Student: The target is a type II toxin-antitoxin system PemK/MazF family toxin from Bacillaceae: MTKHTISSDYKLELGKVYTAFVVFGTNHTEGKRRPVIIFQNQENNKITAFQVSSKIDTPFNKKFGYKIKDWEETGLKKPSVANLHPKDLLELEASDLKVIVGELTDRDKVGLLEKYITVQKKIQRENEFER

The starting nanobody is: QVQLVESGGGLVQPGGSLRLSCAASGFHIILYTMGWYRQAPGKQRELVARFNVLGNKKYADSVKGRFTISGDNAKNTVYLQMNSLKPEDTAVYYCNAGNSLSITDPGADDYWGQGTQVTVSS

The two are predicted to dock like this:
């Protein structure tokens, strides 16, 4: 199987799905390989991405996640949810992306963005209420 | 098949208002940086306004405070509210969809509408 090589000129598009090694804590030696969904390219070649989980029914993921409708067509192996909470948004370098999984369908890209906006508004209202 | 159809242009006196609409089909505007450009005879096409769903917006200095870009994702339509119109706003106005959510680098694969004429004259 030929891997897709990411060059310095390559723009990563919203909704592309890769596996990535996601590091825990501050020590950078502990982590877990998981699917991630590309969100935005940043300055200095950084990339933001959403983590993907198969724990679709947790209270957290029901509130802050987007349940992917076309997960099989996208290349995911089981029903999956994208975690859209800003505290969990990943900031990655291109070298952190390992294997291409596929790309979200258009209806999932639309649904993900609509839920992202809803999540952002919900968090903003909670912050305002704390005052 | 992608299509952008502008409407709402016309003749208006200085100080008047117009609202342009851009109905999109064949793609979802929520996935794109949507914008308005204008071109007067003999001049280069210039940016008027653009925005994305993430809240990033950019306006030309010449229209700030007078023009407002907005979108309705349910109707897949983008608007340009133009207030306090001046003769120098006279141009053909074009709707554009860039295939990236980046406000500064919207990507290479653009879609363009056919344009709608706005004329501001006494």
């Amino acid at each position: 199987m030929t891997k897709h090589t990411i060059s310095s000129d390559y723009k990563l598009e919203l909704g592309k799905v890769y596996t990535a090694f996601v590091v825990f804590g501050t020590n950078h030696t502990e982590g877990k390989r998981r699917p991630v969904i590309i969100f935005q390219n940043q300055e200095n070649n950084k990339i933001t991405a959403f983590q993907v989980s198969s724990k679709i029914d947790t209270p957290f993921n029901k509130k802050f996640g987007y349940k992917i409708k076309d997960w099989e067509e996208t290349g995911l192996k089981k029903p999956s949810v994208a975690n859209l909470h800003p505290k969990d948004l990943l900031e990655l370098e291109a070298s952190d992306l390992k294997v291409i999984v596929g790309e979200l369908t258009d209806r999932d890209k639309v649904g993900l963005l609509e839920k992202y906006i809803t999540v952002q508004k919900k968090i903003q209202r909670e912050n305002e209420f704390e005052r | 098949q992608v299509q952008l159809v502008e409407s709402g242009g016309g003749l208006v006196q200085p100080g008047g208002s117009l609202r342009l609409s851009c109905a999109a089909s064949g793609f979802h505007i929520i996935l794109y940086t949507m914008g308005w450009y204008r071109q007067a005879p003999g001049k280069q096409r210039e940016l008027v306004a653009r925005f994305n769903v993430l809240g990033n917006k950019k306006y030309a200095d010449s229209v700030k405070g007078r023009f407002t870009i907005s979108g309705d994702n349910a109707k897949n339509t983008v608007y340009l509210q133009m207030n306090s119109l001046k003769p120098e706003d006279t141009a053909v106005y074009y709707c554009n969809a860039g295939n990236s959510l980046s406000i500064t680098d919207p990507g290479a694969d653009d879609y363009w509408g056919q344009g709608t004429q706005v004329t501001v004259s006494s």

All structures and outcomes here are computed, not measured.

If we introduce I to V at position 30 and L to D at position 54, numbering sequentially along each chain, should we expect the binder to improve?

Tutor: No, expect a large decline. Binder I30 rests against target V110, L113 and E114, and binder L54 against target F39, Q40 and Y116. The variant cannot be placed reliably. Burying a charge beside aromatic rings is probably costly, though either substitution could be responsible.

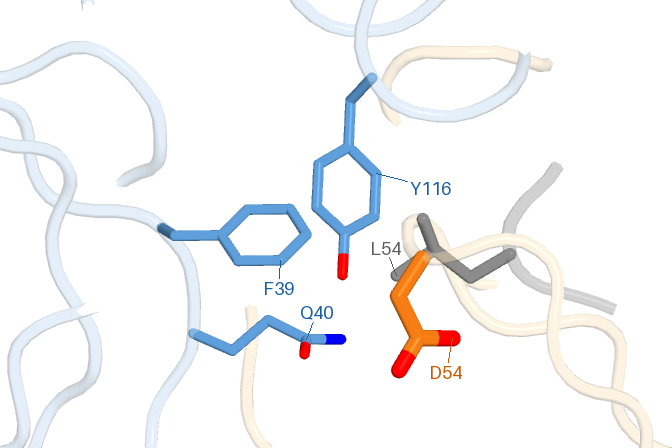
L to D at position 54, with the old side chain gray, the new one orange, and target F39, Q40 and Y116 blue. These views use one predicted model apiece and draw its polar contacts as dashes; the discussion ignores those that don't recur across predictions.

Student: Which way do H to P at position 28 and L to F at position 101 shift affinity?

Tutor: Downward; affinity likely drops. Position 28 still meets target V110, and position 101 still meets target L14 and L113, so the contacts leave this unexplained.

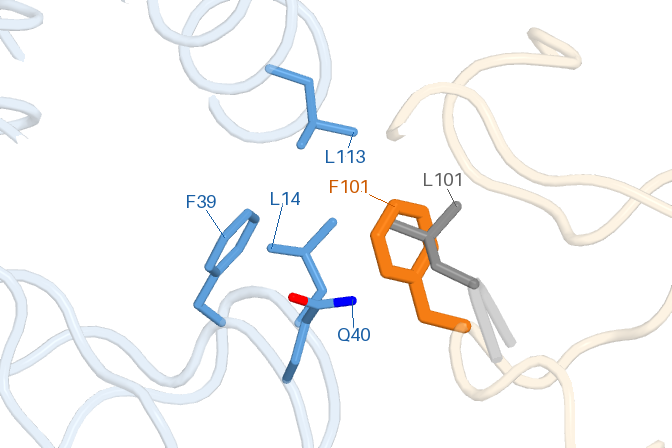
L to F at position 101, with target L14, F39, Q40 and L113.

Student: Is a variant with L to V at position 54, L to F at position 101 and P to R at position 106 likely to gain or lose affinity?

Tutor: Likely neither; affinity probably holds. The binder shifts, but positions 54 and 101 keep their partners, and R106 grazes target E13. Binder V53 picks up target L113, and binder S102 hydrogen-bonds to the backbone of target L12. Despite these additions, the start remains the running best.

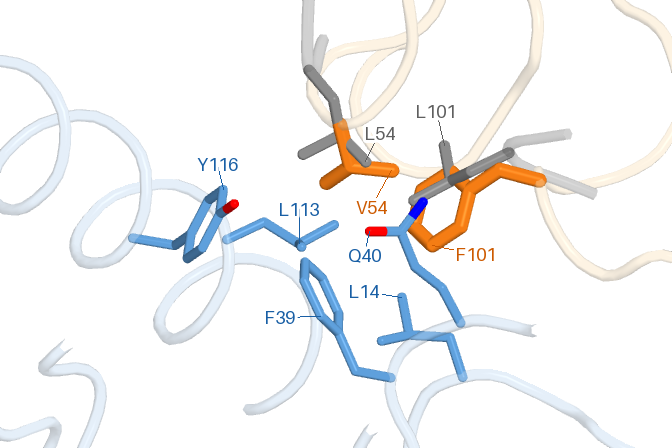
L to V at position 54 and L to F at position 101, with target L14, F39, Q40, L113 and Y116.

Student: Should we expect improvement from V to L at position 53, L to V at position 54 and L to F at position 101?

Tutor: Yes, improvement is expected, and this becomes the running best. Binder F101 adds target F39 and Q40 to L14 and L113. Binder V54 keeps target F39 and Y116 and trades Q40 for L113 and I117. Position 53 loosens its contact with target I117, while framework N73 gains a hydrogen bond to target E114. The ring and smaller valine may share this largely hydrophobic surface well, but both appear in the previous round, so their context seems to matter.

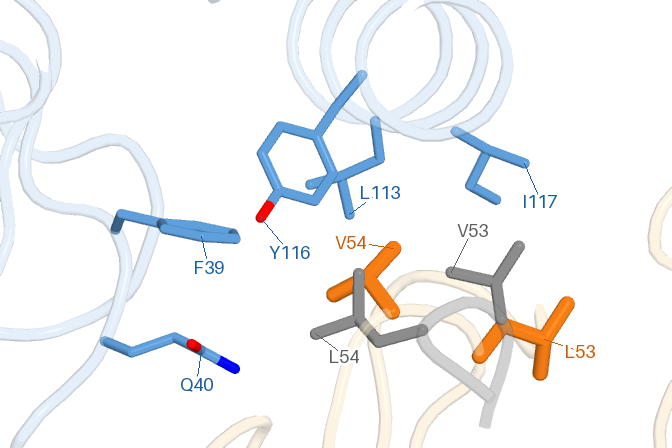
L to V at position 54 and V to L at position 53, with target F39, Q40, L113, Y116 and I117.

Student: Predict how affinity moves with L to R at position 31, S to T at position 100 and D to T at position 105.

Tutor: Downward; it likely drops sharply. Binder L31 lies against target K109 and V110. Arginine keeps the V110 contact and forms a salt bridge with target D106, but brings its positive charge near K109, which may outweigh the bridge. Positions 100 and 105 have no lasting contact before or after.

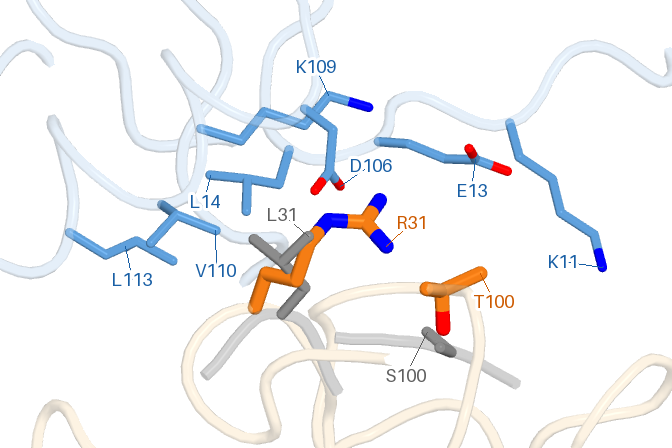
L to R at position 31 and S to T at position 100, with target residues including D106, K109 and V110.

Student: Is a gain or loss likelier with L to H at position 31 and F to L at position 101?

Tutor: A large loss of affinity is likely, and no dependable pose emerges. Polar histidine may suit target V110 and the hydrocarbon stem of K109 poorly, while leucine lacks the ring that spans target L14, F39, Q40 and L113. This round cannot separate the two.

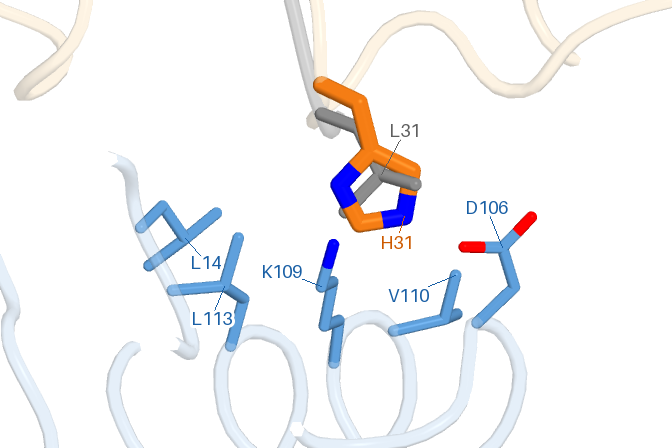
L to H at position 31, overlaid on the earlier pose, with target L14, D106, K109, V110 and L113.

Student: Should the binder improve with S to N at position 100, F to T at position 101 and S to F at position 102?

Tutor: No, expect a steep decline. The pose moves, and binder T101 only brushes target N41. Binder N100 skims target L14, while position 102 loses its light touch on target N41. A ring next door apparently cannot replace the packing of F101.

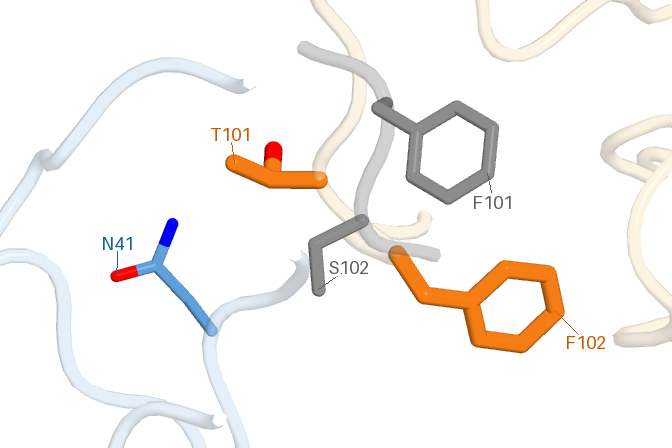
F to T at position 101 and S to F at position 102, with target N41 and the old binder overlaid on the new pose.

Student: Where does affinity go with L to I at position 31, N to S at position 52 and T to S at position 104?

Tutor: Downward; it likely falls. Binder I31 keeps target K109 and V110 and adds L14, but binder F101 loses target L113. The serines also give up faint contacts with target Q40 and N41. Isoleucine's different branching might disturb nearby packing, though its effect is not isolated.

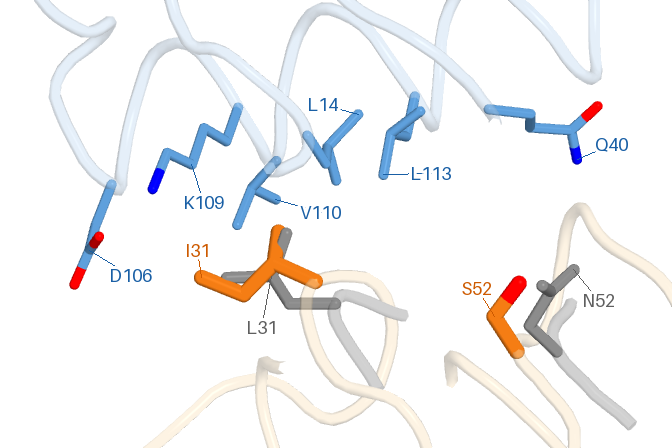
L to I at position 31 and N to S at position 52, with target residues including L14, Q40, K109 and V110.

Student: Assess F to A at position 101 with T to R at position 104: gain or loss?

Tutor: Likely a large loss of affinity. Binder A101 merely grazes target L12 and N41, R104 has no stable partner, and V54 loses target L113. Alanine is probably too small to cover the surface that phenylalanine occupies.

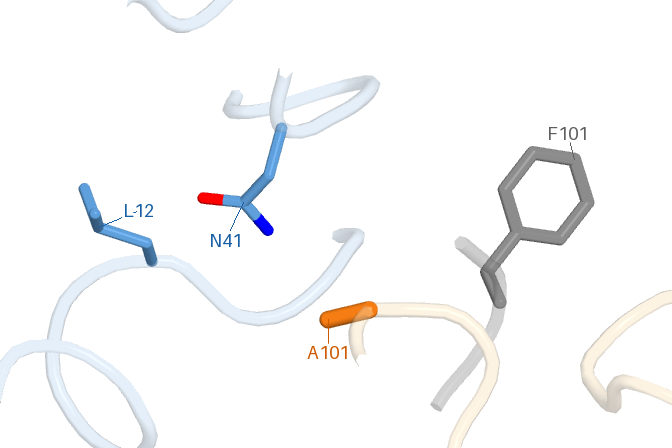
F to A at position 101, with target L12 and N41 and the old binder overlaid on the new pose.

Student: If we introduce L to S at position 31 and D to N at position 105, should we expect improvement?

Tutor: No, expect a severe decline, with no trustworthy placement. Binder D105 has no steady partner in the running best, so the likelier cause is small, polar serine giving up leucine's packing against target K109 and V110.

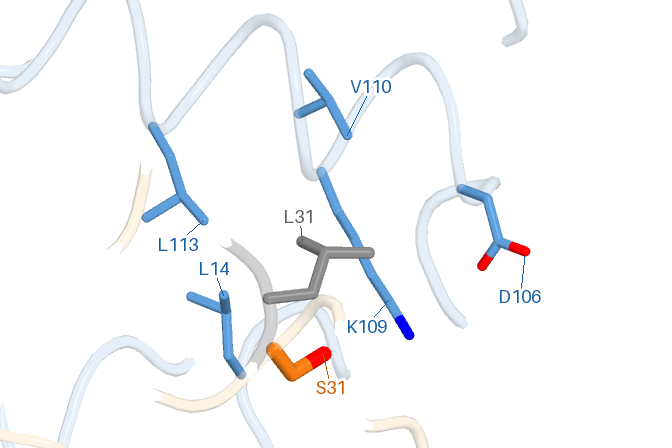
L to S at position 31, with target L14, D106, K109, V110 and L113.

Student: In which direction do G to Y at position 55 and F to W at position 101 shift affinity?

Tutor: Downward; affinity likely drops. Binder Y55 gains contact with target Q40, and W101 keeps all of phenylalanine's partners, so the contacts offer no clear reason. Extra bulk or the loss of glycine's flexibility could be the cost.

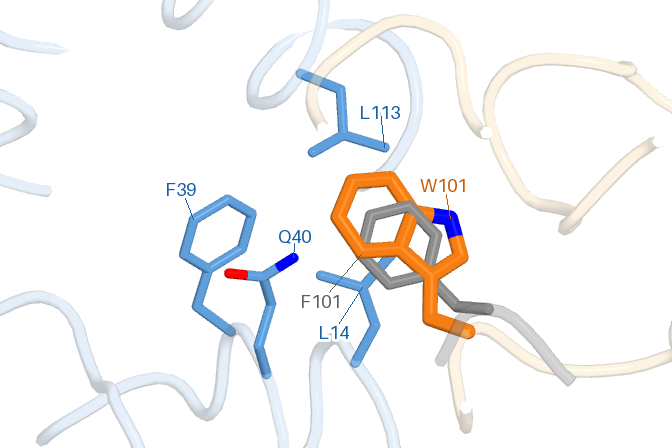
F to W at position 101, with target L14, F39, Q40 and L113.

Student: Do I to S at position 30, L to I at position 53 and S to V at position 100 bring a gain or a loss?

Tutor: Likely a heavy loss of affinity, and the pose becomes uncertain. Positions 53 and 100 have little or no contact beforehand. Suspicion therefore falls on removing binder I30 from the helix bearing target V110, L113 and E114.

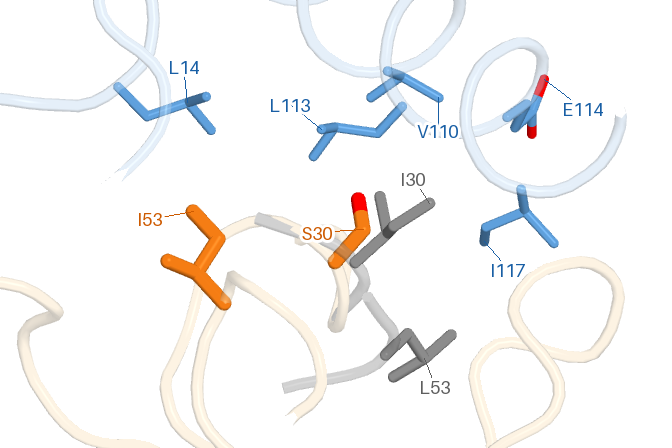
I to S at position 30 and L to I at position 53, overlaid on the earlier pose, with target L14, V110, L113, E114 and I117.

Student: Should I to V at position 30 and S to K at position 100 improve the binder?

Tutor: No, expect a large decline, again without a reliable pose. Valine is just one carbon smaller, which hints that the target helix needs isoleucine's full reach. However, position 30 never changes alone, and the lysine may contribute.

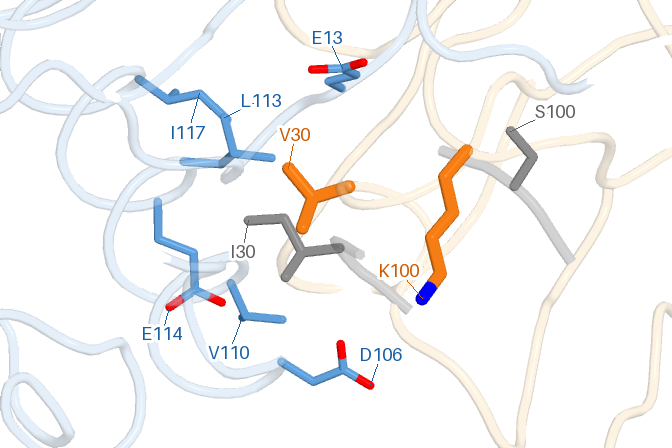
I to V at position 30 and S to K at position 100, with target residues including V110, L113 and E114.

Student: Predict the shift in affinity from T to E at position 104 and D to Q at position 110.

Tutor: Upward; affinity likely rises, and both substitutions join the running best. The contacts do not explain it. Binder T104 grazes target N41, whereas E104 sits near the like charge of target E43. Binder position 110 has no steady contact either way, and V54 loses target L113.

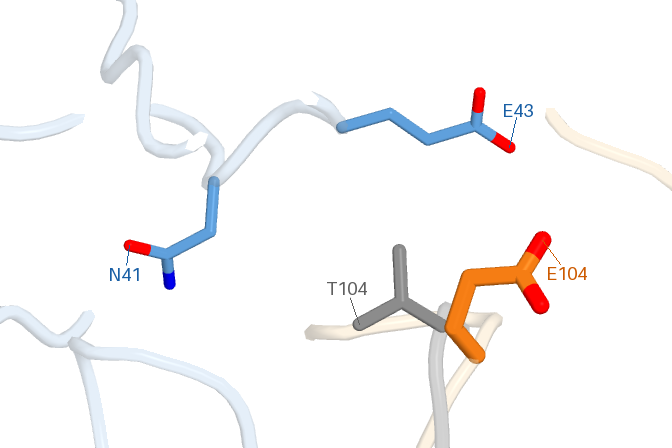
T to E at position 104, with target N41 and E43.

Student: Is affinity likely gained or lost with I to L at position 103 and P to R at position 106?

Tutor: Likely lost. Neither position holds on to the target before or after, so any cause seems indirect. Proline may help shape the CDR3 loop that presents binder F101.

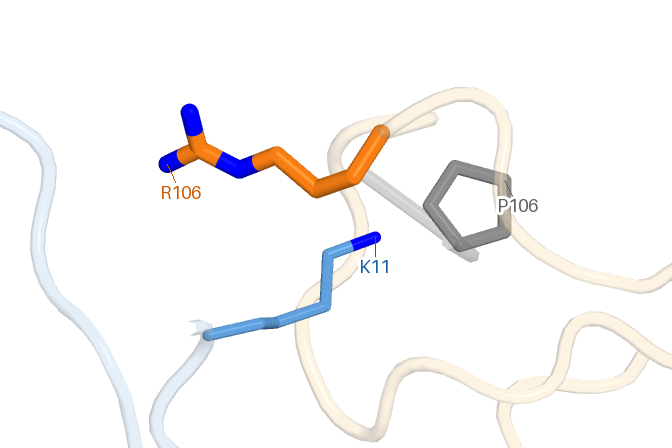
P to R at position 106, with target K11 and the old binder overlaid on the new pose.

Student: Which design is best overall, and what does this target want?

Tutor: The best is predicted to bind far better than the start. It carries L53, V54, F101, E104 and Q110: QVQLVESGGGLVQPGGSLRLSCAASGFHIILYTMGWYRQAPGKQRELVARFNLVGNKKYADSVKGRFTISGDNAKNTVYLQMNSLKPEDTAVYYCNAGNSFSIEDPGADQYWGQGTQVTVSS

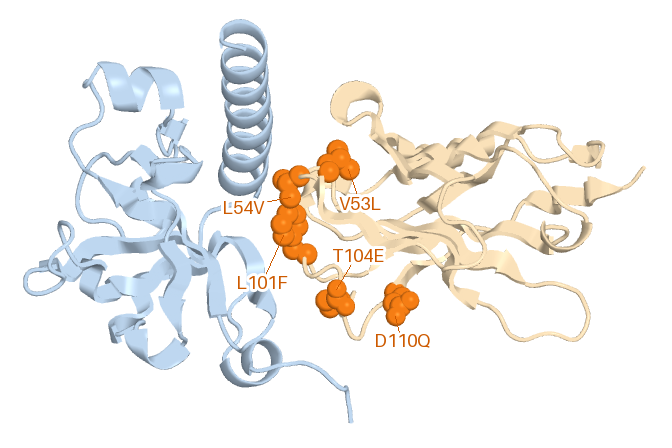
The final complex, with the target pale blue, the binder pale orange, and side chains that differ from the start as orange spheres.

The predictions favor closely fitted hydrophobic side chains: isoleucine at binder position 30 against target V110, L113 and E114; leucine at 31 against target K109 and V110; valine at 54 against target F39, Y116 and I117; and phenylalanine at 101 against target L14, F39, Q40 and L113. That ring is favored in the company of binder L53 and V54.

Around this core, binder H28 meets target V110, and binder N56 and N73 hydrogen-bond to target Q40 and E114, respectively. Binder E104 and Q110 are favored as a pair, for unclear reasons.

Although the substitutions come in groups, the predictions argue against shortening position 30, placing polar or charged residues at 31, putting aspartate at 54, and making F101 smaller or larger.